# Mutating an antibody Fv against the bacterial RNA-binding protein KhpA

Target, KhpA: MQRRDGQRPPQRPPRRERPPIDPDLAMNRLATLVRYIAGQLVDDPDAIQVRARRRGRAVILRLSVPHDQLGKVIGREGKIARAIRTMLGIAAVRQGVHASLTIDDQIDAQPTATS

Starting Fv, each chain numbered sequentially: VH: QVQLVQSGAEVKKPGASVKVSCKASGYTFTDHFISWVRQAPGQGLEWMGVIAIVLAYDYAQKLQGRVTMTTDTSTSTAYMELRSLRSDDTAVYYCARTEQGGFDVWGQGTTVTVSS VL: DIQMTQSPSSLSASVGDRVTITCRASEDIYDDVSWYQQKPGKAPKLLIYAASYKATGVPSRFSGSGSGTDFTLTISSLQPEDFATYYCQQNFYDYTFGQGTKLEIK

Predicted starting complex, target first:
């Protein structure tokens, strides 16, 4: 349908807004994304650890890989890590959260999930 | 129907460990977090920790070093193990699913009694 | 850690009364609050999430309000089945519960 004047008045949110996107779901989706990407870069995807936590809508992700695999995730001059962070930032905006990513080789001894 | 079913009651002596299971059904297990909550007799609810599908876990500070939470995605089951039990660990232990920041589905509870 | 302080600790009321329970967070947690009802021997039941949204199947007499540090659960007309213990919970950083409010029949 074509409008002649093309203008709409500004919309005000209702007094009661719809619930925002679930930040725990957002955090889980972002952790899954990081694990998927890192898994494509390293020799053994099962050796990767991804830890996520949040404070409100600020998601903090930590990717840990074995020391001998770290270069594959960081890349030359950090270019791969920057690309991962760029993709993460785009995904985070779509989920209504802010995300940061730390990459290291500090593998935790505690198991988190089993298959 | 979304459901969390926990393992049966346990009686333990001080110094032992207990491992409680929580089997999920009726939803995609890997889409949600599982928290563990305990309640001592006559007391309020105490959050113990949370676990997710990827290395994302966080335990209450008071329990650091004594608790381990794990999952088995092939059986859609979460586990909570509490070590070095003391009499003040006597409580009902619940698992709960996180949805929209709330715990929308709870297990039936598992009574753990620690007595000498 | 974020502390949640409920008021009052206990409350006596009659059927038909309007009941208000409050919860104060130790820091600004925006609207990251849930409310639960628990009856003796039962698991808690989610009533309210995100400060003001009712969970599925929760009667219209229950409502939540507040933002920042001060939050309120209101039961507009108390029914016999509403006598229970009520908990608030923050989910801004980890998950911590208030100490509970026992609602008893007068």

Every structure and outcome here is a computed prediction, with no laboratory measurement behind it.

## Variant 1

Is heavy-chain F33Y/Y57N with light-chain S52D/Y93H a gain-of-affinity combination?

Prediction: No, it reduces affinity. Heavy-chain Asn57 loses the tyrosine's hydrogen bond to target Gln110 and its packing against Gln110 and Thr112, a plausible cause. Heavy-chain Tyr33 only repeats the phenylalanine's contacts, and a new bond from light-chain His93 to the target Arg54 backbone apparently cannot compensate.

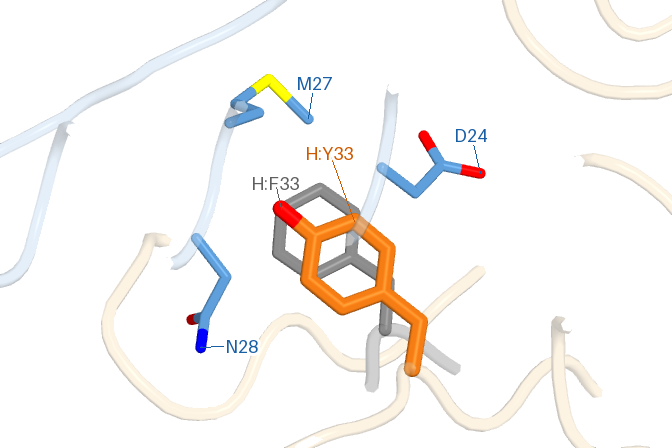
Heavy-chain F33Y beside target Asp24, Met27 and Asn28, with the old side chain gray, the new one orange and the target blue. Each close-up shows one of several predicted models, with close polar atoms joined by dashes; the discussion ignores those that don't recur across predictions.

## Variant 2

Does heavy-chain V54F/L55Q with light-chain F92E improve binding, or is it a liability?

Prediction: It is a serious liability. The parent's three hydrophobic side chains rest against target Ala31, Val50 and Arg55. Added bulk or polarity may spoil that fit, but the variant cannot be placed reliably.

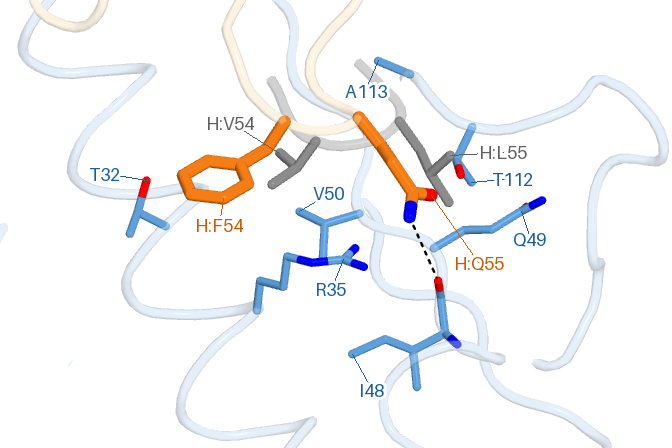
Heavy-chain V54F/L55Q near target Thr32, Arg35 and Val50.

## Variant 3

Would heavy-chain V54A/L55I/G101N with light-chain D32L bind better or worse than the parent?

Prediction: Far worse. Heavy-chain V54A trims a side chain lying against target Ala31, while G101N adds one near target Asp22 and Asp24. Without a dependable modelled complex, the cause stays open.

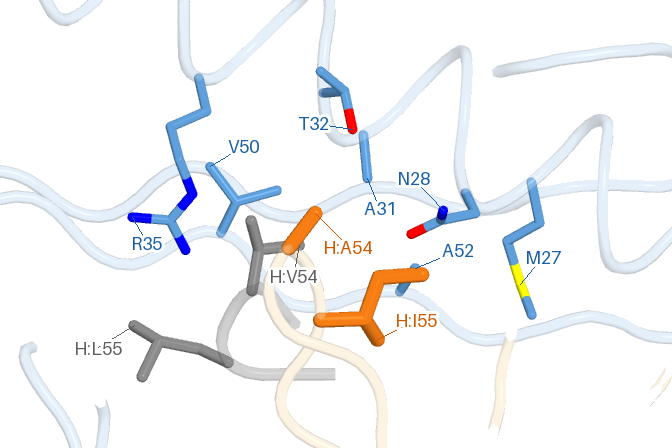
Heavy-chain V54A/L55I near target Ala31, Arg35 and Val50.

## Variant 4

In which direction does heavy-chain F33L/A56I with light-chain F92Y shift affinity?

Prediction: Upward, and this variant becomes the parent. Heavy-chain Ala56 only grazed the target, whereas the larger isoleucine packs against target Ala31 and Ala52, plausibly filling a hydrophobic gap. Heavy-chain Leu33 still meets target Asp24 and Asn28, and light-chain Tyr92 keeps the phenylalanine's contacts. The Fv also shifts, bringing the light chain onto target Pro20.

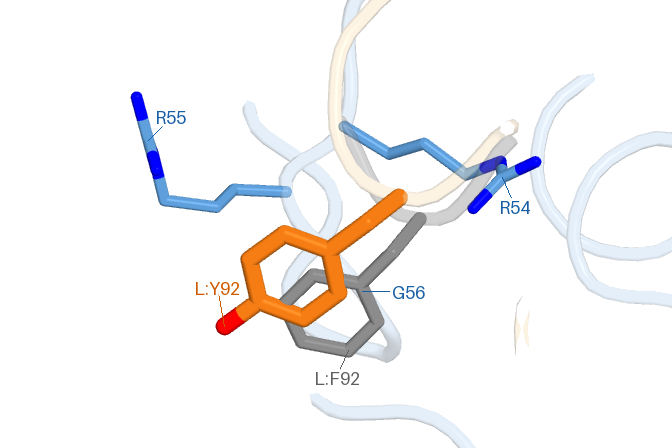
Light-chain F92Y beside target Arg54, Arg55 and Gly56.

## Variant 5

Does heavy-chain L55I/Y57L with light-chain Y93D leave binding unchanged?

Prediction: Yes, roughly, so the parent stays. Light-chain Asp93 gains a salt bridge to target Arg55, and heavy-chain Ile55 reaches target Ala31, Arg35 and Val50. Heavy-chain Leu57, however, gives up packing against target Arg51 and Pro111. The gains and losses may cancel.

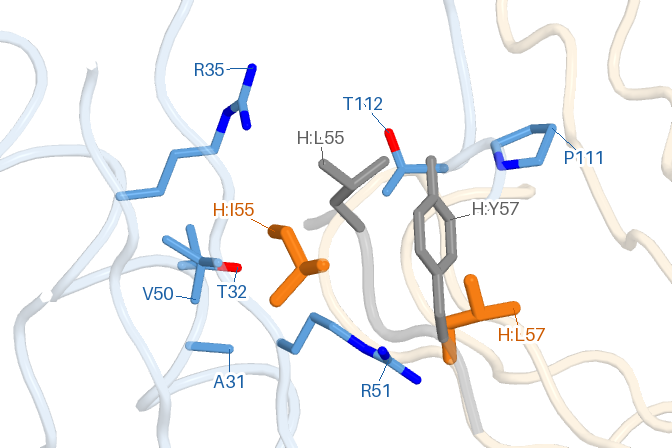
Heavy-chain L55I/Y57L near target Ala31, Val50, Arg51 and Pro111.

## Variant 6

Is heavy-chain L55P/Y57V/Q100H expected to increase affinity?

Prediction: No, a decrease is expected. Heavy-chain His100 preserves the contacts with target Asp22, and Pro55 trades target Gln49 for Arg35. The likelier cost is heavy-chain Val57, which loses the tyrosine's hold on target Arg51 and Pro111.

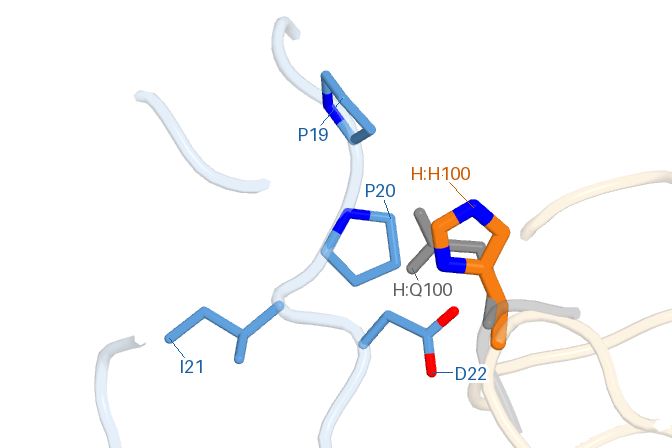
Heavy-chain Q100H beside target Pro20, Ile21 and Asp22.

## Variant 7

Does heavy-chain H32N/L33Y/G101H with light-chain Y53L bring a gain in affinity?

Prediction: No, affinity falls sharply. Light-chain Y53L removes a ring that lay on target Pro20 and bonded to the Arg18 backbone. Larger residues at heavy-chain 33 and 101 may also crowd target Asp24, though no trustworthy arrangement emerges to confirm it.

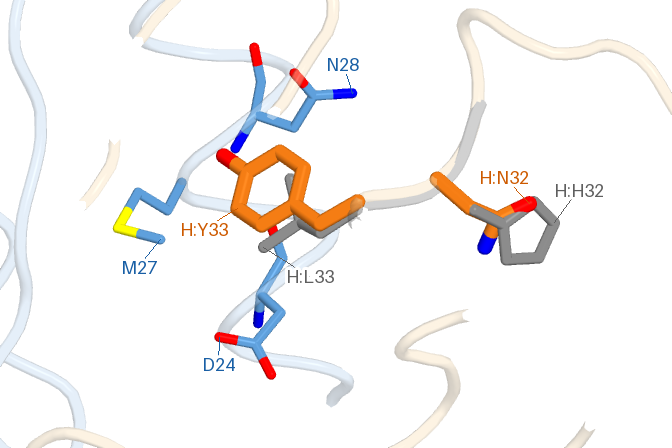
Heavy-chain H32N/L33Y, overlaid on the parent's pose, near target Asp24, Met27 and Asn28.

## Variant 8

Does heavy-chain T30A/Q100N/G101S with light-chain Y93D help binding or hinder it?

Prediction: It improves binding and becomes the parent. Light-chain Asp93 forms salt bridges with target Arg53 and Arg55, suiting this basic stretch, and heavy-chain Ser101 hydrogen-bonds to target Asp24. Heavy-chain Ala30 and Asn100 keep their backbone bonds. As the Fv shifts, heavy-chain Ile56 also pairs backbones with target Val50. Y93D appeared in neutral variant 5 too, so it cannot take sole credit.

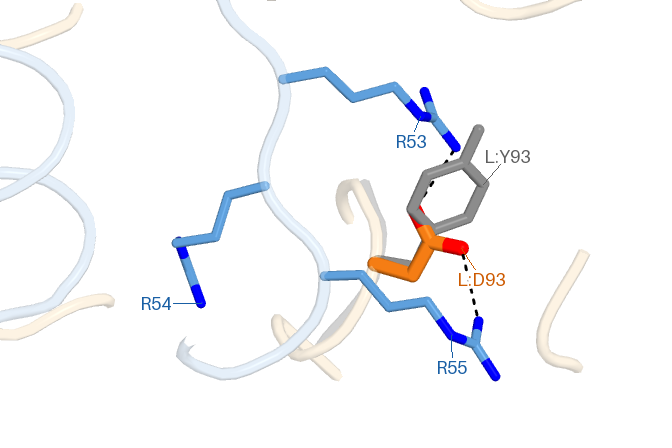
Light-chain Y93D beside target Arg53, Arg54 and Arg55, with the old binder overlaid on the new pose.

## Variant 9

Would heavy-chain D31Y/A52I with light-chain D94Y bind better or worse than the parent?

Prediction: Much worse. Heavy-chain Ile52 gains packing against target Met27 and Asn28, as does light-chain Tyr94 against target Arg53. Yet heavy-chain Val54 and Leu55 lose contacts, and Ile56 loses its backbone bond to target Val50. The extra bulk may unseat this loop, CDR-H2.

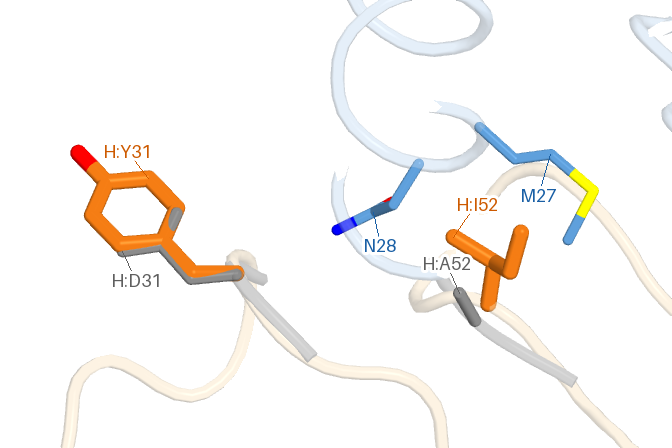
Heavy-chain D31Y/A52I beside target Met27 and Asn28.

## Variant 10

Which way does heavy-chain D58P with light-chain D32Y/S52D/N91S move affinity?

Prediction: Upward, making this the new parent. Heavy-chain Pro58 replaces a salt bridge to target Arg53 with packing, and light-chain Tyr32 trades one to target Arg57 for packing against Pro23 and Gly56. Light-chain Asp52 gains a salt bridge to target Arg15, while Ser91 keeps the backbone bond to target Arg54. Together, the new contacts seem to outweigh the lost charge pairs.

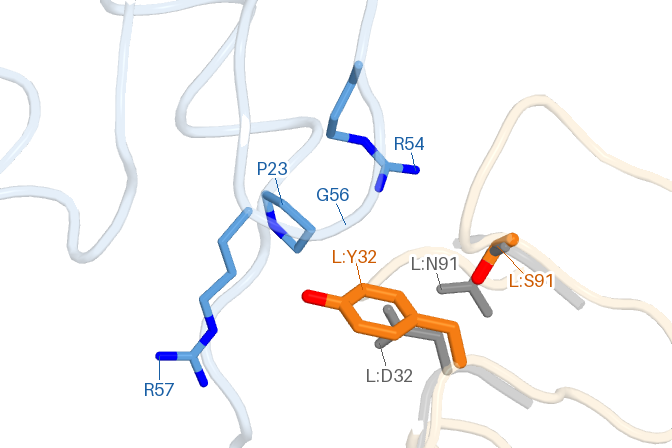
Light-chain D32Y/N91S near target Pro23, Arg54, Gly56 and Arg57.

## Variant 11

Does heavy-chain Y57L with light-chain E27K/S91W/Y92D leave binding unchanged?

Prediction: No, binding drops steeply. Light-chain E27K puts a positive charge in place of target Arg55's salt-bridge partner, and Y92D removes the ring lying against that arginine. Heavy-chain Y57L was tolerated in variant 5, but here it forfeits packing against target Met27, Ala52 and Arg53, which may matter more.

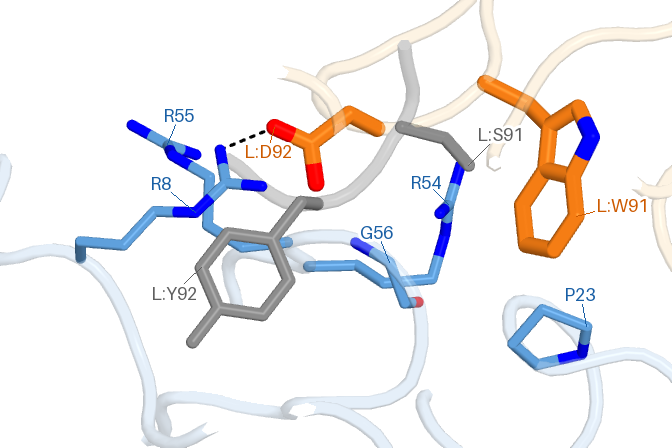
Light-chain S91W/Y92D near target Arg54, Arg55 and Gly56.

## Variant 12

Should heavy-chain D31N/L33Y/Y57Q with light-chain D52Y increase affinity?

Prediction: No, a large decrease is expected. Heavy-chain Tyr33 adds contacts with target Met27 and Asn28. The losses probably dominate: heavy-chain Gln57 only brushes target Thr112, and light-chain Tyr52 gives up the salt bridge to target Arg15.

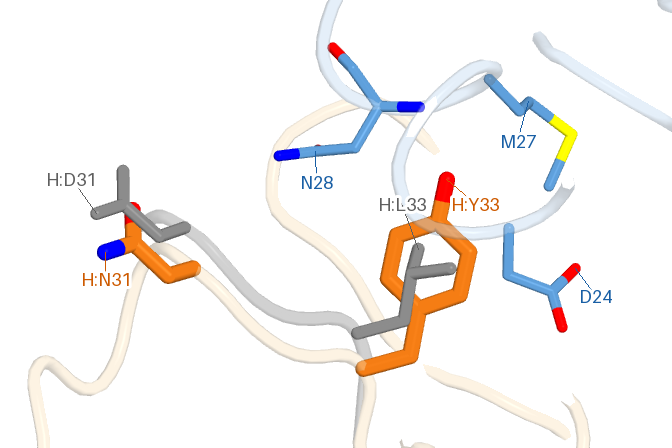
Heavy-chain D31N/L33Y beside target Asp24, Met27 and Asn28.

## Variant 13

Is heavy-chain D31K/I51V/N100R with light-chain Y53R a gain-of-affinity combination?

Prediction: No, affinity is about the same, and the parent stays. Heavy-chain Arg100 keeps the bond to target Asp22, presumably because it uses the backbone, and Lys31 remains peripheral. Heavy-chain Val51 eases off target Thr112, and light-chain Arg53 leaves target Arg15 but retains Pro20.

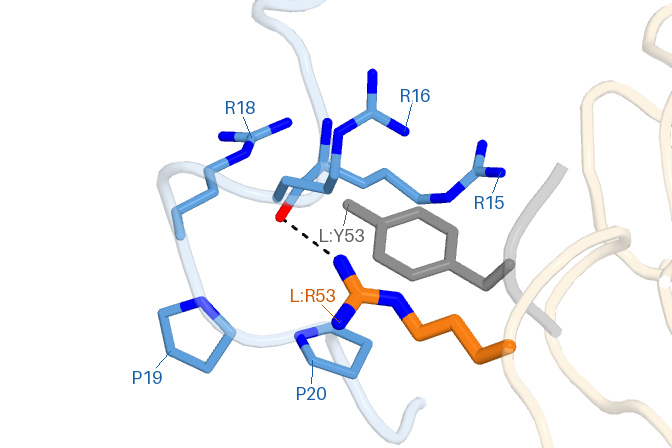
Light-chain Y53R near target Arg15, Arg18 and Pro20.

## Variant 14

Does heavy-chain D31W with light-chain Y53F/S91D/Y92T improve binding, or is it a liability?

Prediction: It is a major liability. Light-chain Y92T removes the ring that covered target Arg55 and Gly56, echoing variants 2 and 11. That is only a suspicion, since the variant's placement is too uncertain to interpret.

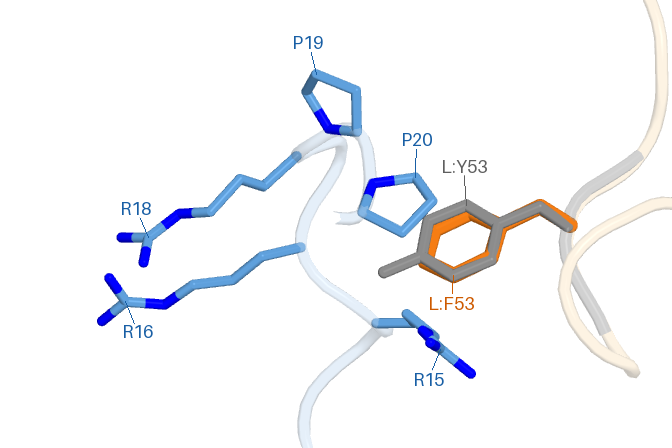
Light-chain Y53F, overlaid on the parent's pose, near target Arg15, Arg18 and Pro20.

## Variant 15

Would heavy-chain A52N/I53L/E99T with light-chain Y32R bind better or worse than the parent?

Prediction: Far worse. Heavy-chain E99T removes a negative charge near target Asp22, but any relief appears to be swamped. Light-chain Arg32 loses the packing against target Pro23 and Gly56, perhaps repelled by nearby arginines, and heavy-chain Tyr57 slips off target Arg53.

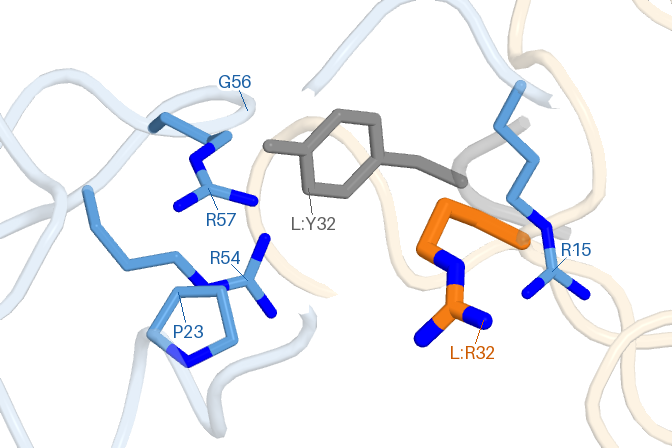
Light-chain Y32R near target Pro23, Arg54, Gly56 and Arg57.

## Variant 16

In which direction does heavy-chain I51L/A52S/S101Y with light-chain Y32T shift affinity?

Prediction: Steeply downward. Heavy-chain Tyr101 takes over target Pro23 and Gly56 from light-chain position 32 and hydrogen-bonds to target Arg57. However, the Fv moves, possibly to fit the ring, and heavy-chain Ala30 and Val54 lose their backbone bonds to target Asn28 and Arg35.

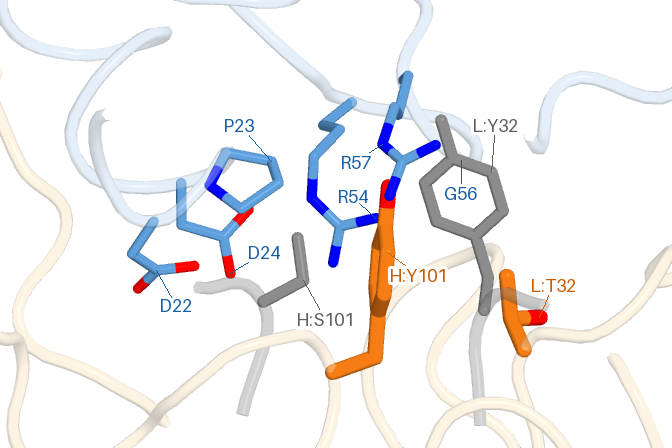
Heavy-chain S101Y and light-chain Y32T near target Pro23, Gly56 and Arg57.

## Variant 17

Does heavy-chain L33N/I56Y/E99N/S101Y leave binding unchanged?

Prediction: No, binding goes down greatly. Heavy-chain Tyr56 still meets target Arg51 but loses the isoleucine's backbone pairing with target Val50 and Ala52, a likely cause. Heavy-chain Asn33 only skims target Asp24, and Tyr101 reaches target Pro23 in a displaced pose.

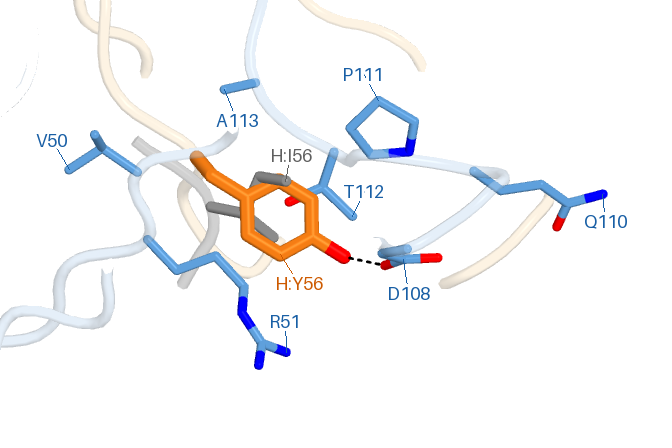
Heavy-chain I56Y near target Val50, Arg51 and Thr112.

## What KhpA wants from a binder

The best design is variant 10, predicted to bind far better than the start. It carries heavy-chain T30A/F33L/A56I/D58P/Q100N/G101S and light-chain D32Y/S52D/N91S/F92Y/Y93D.

Final Fv: VH: QVQLVQSGAEVKKPGASVKVSCKASGYTFADHLISWVRQAPGQGLEWMGVIAIVLIYPYAQKLQGRVTMTTDTSTSTAYMELRSLRSDDTAVYYCARTENSGFDVWGQGTTVTVSS VL: DIQMTQSPSSLSASVGDRVTITCRASEDIYDYVSWYQQKPGKAPKLLIYAADYKATGVPSRFSGSGSGTDFTLTISSLQPEDFATYYCQQSYDDYTFGQGTKLEIK

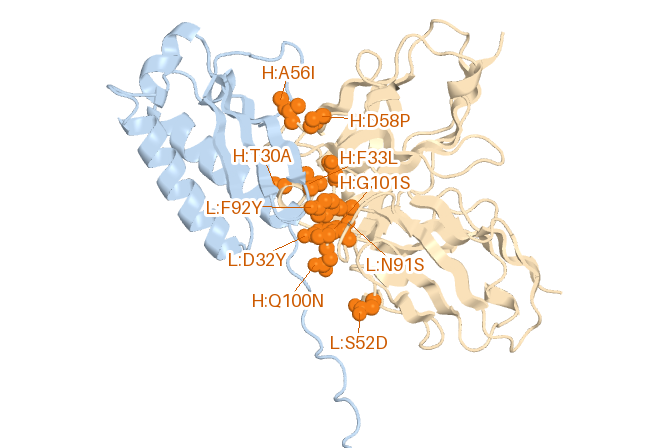
The final complex, with the target pale blue, the binder pale orange and side chains that differ from the start as orange spheres.

Because mutations always come in groups here, the preferences at each position are inferences.

In the heavy chain, the predictions favor a hydrophobic CDR-H2. Val54 and Leu55 cover the target helix around Ala31, Ile56 pairs its backbone with the target strand at Val50 and Ala52, and Tyr57 and Pro58 lie against target Arg53. Leucine suits heavy-chain 33, beside target Asp24, while position 100 bonds through its backbone and tolerates asparagine or arginine.

In the light chain, they favor acids facing the target's arginines: Glu27 toward Arg55, Asp93 toward Arg53 and Arg55, and Asp52 toward Arg15. They also favor aromatic rings at light-chain 32 and 92, covering target Pro23, Arg55 and Gly56.

They disfavor enlarging heavy-chain Ala52, going beyond serine in size at heavy-chain 101, placing tyrosine at heavy-chain 33, and losing either of those light-chain rings. Replacing heavy-chain Tyr57 never accompanies a predicted gain. Above all, new contacts seem not to pay when they come at the cost of CDR-H2's backbone bonds to the target.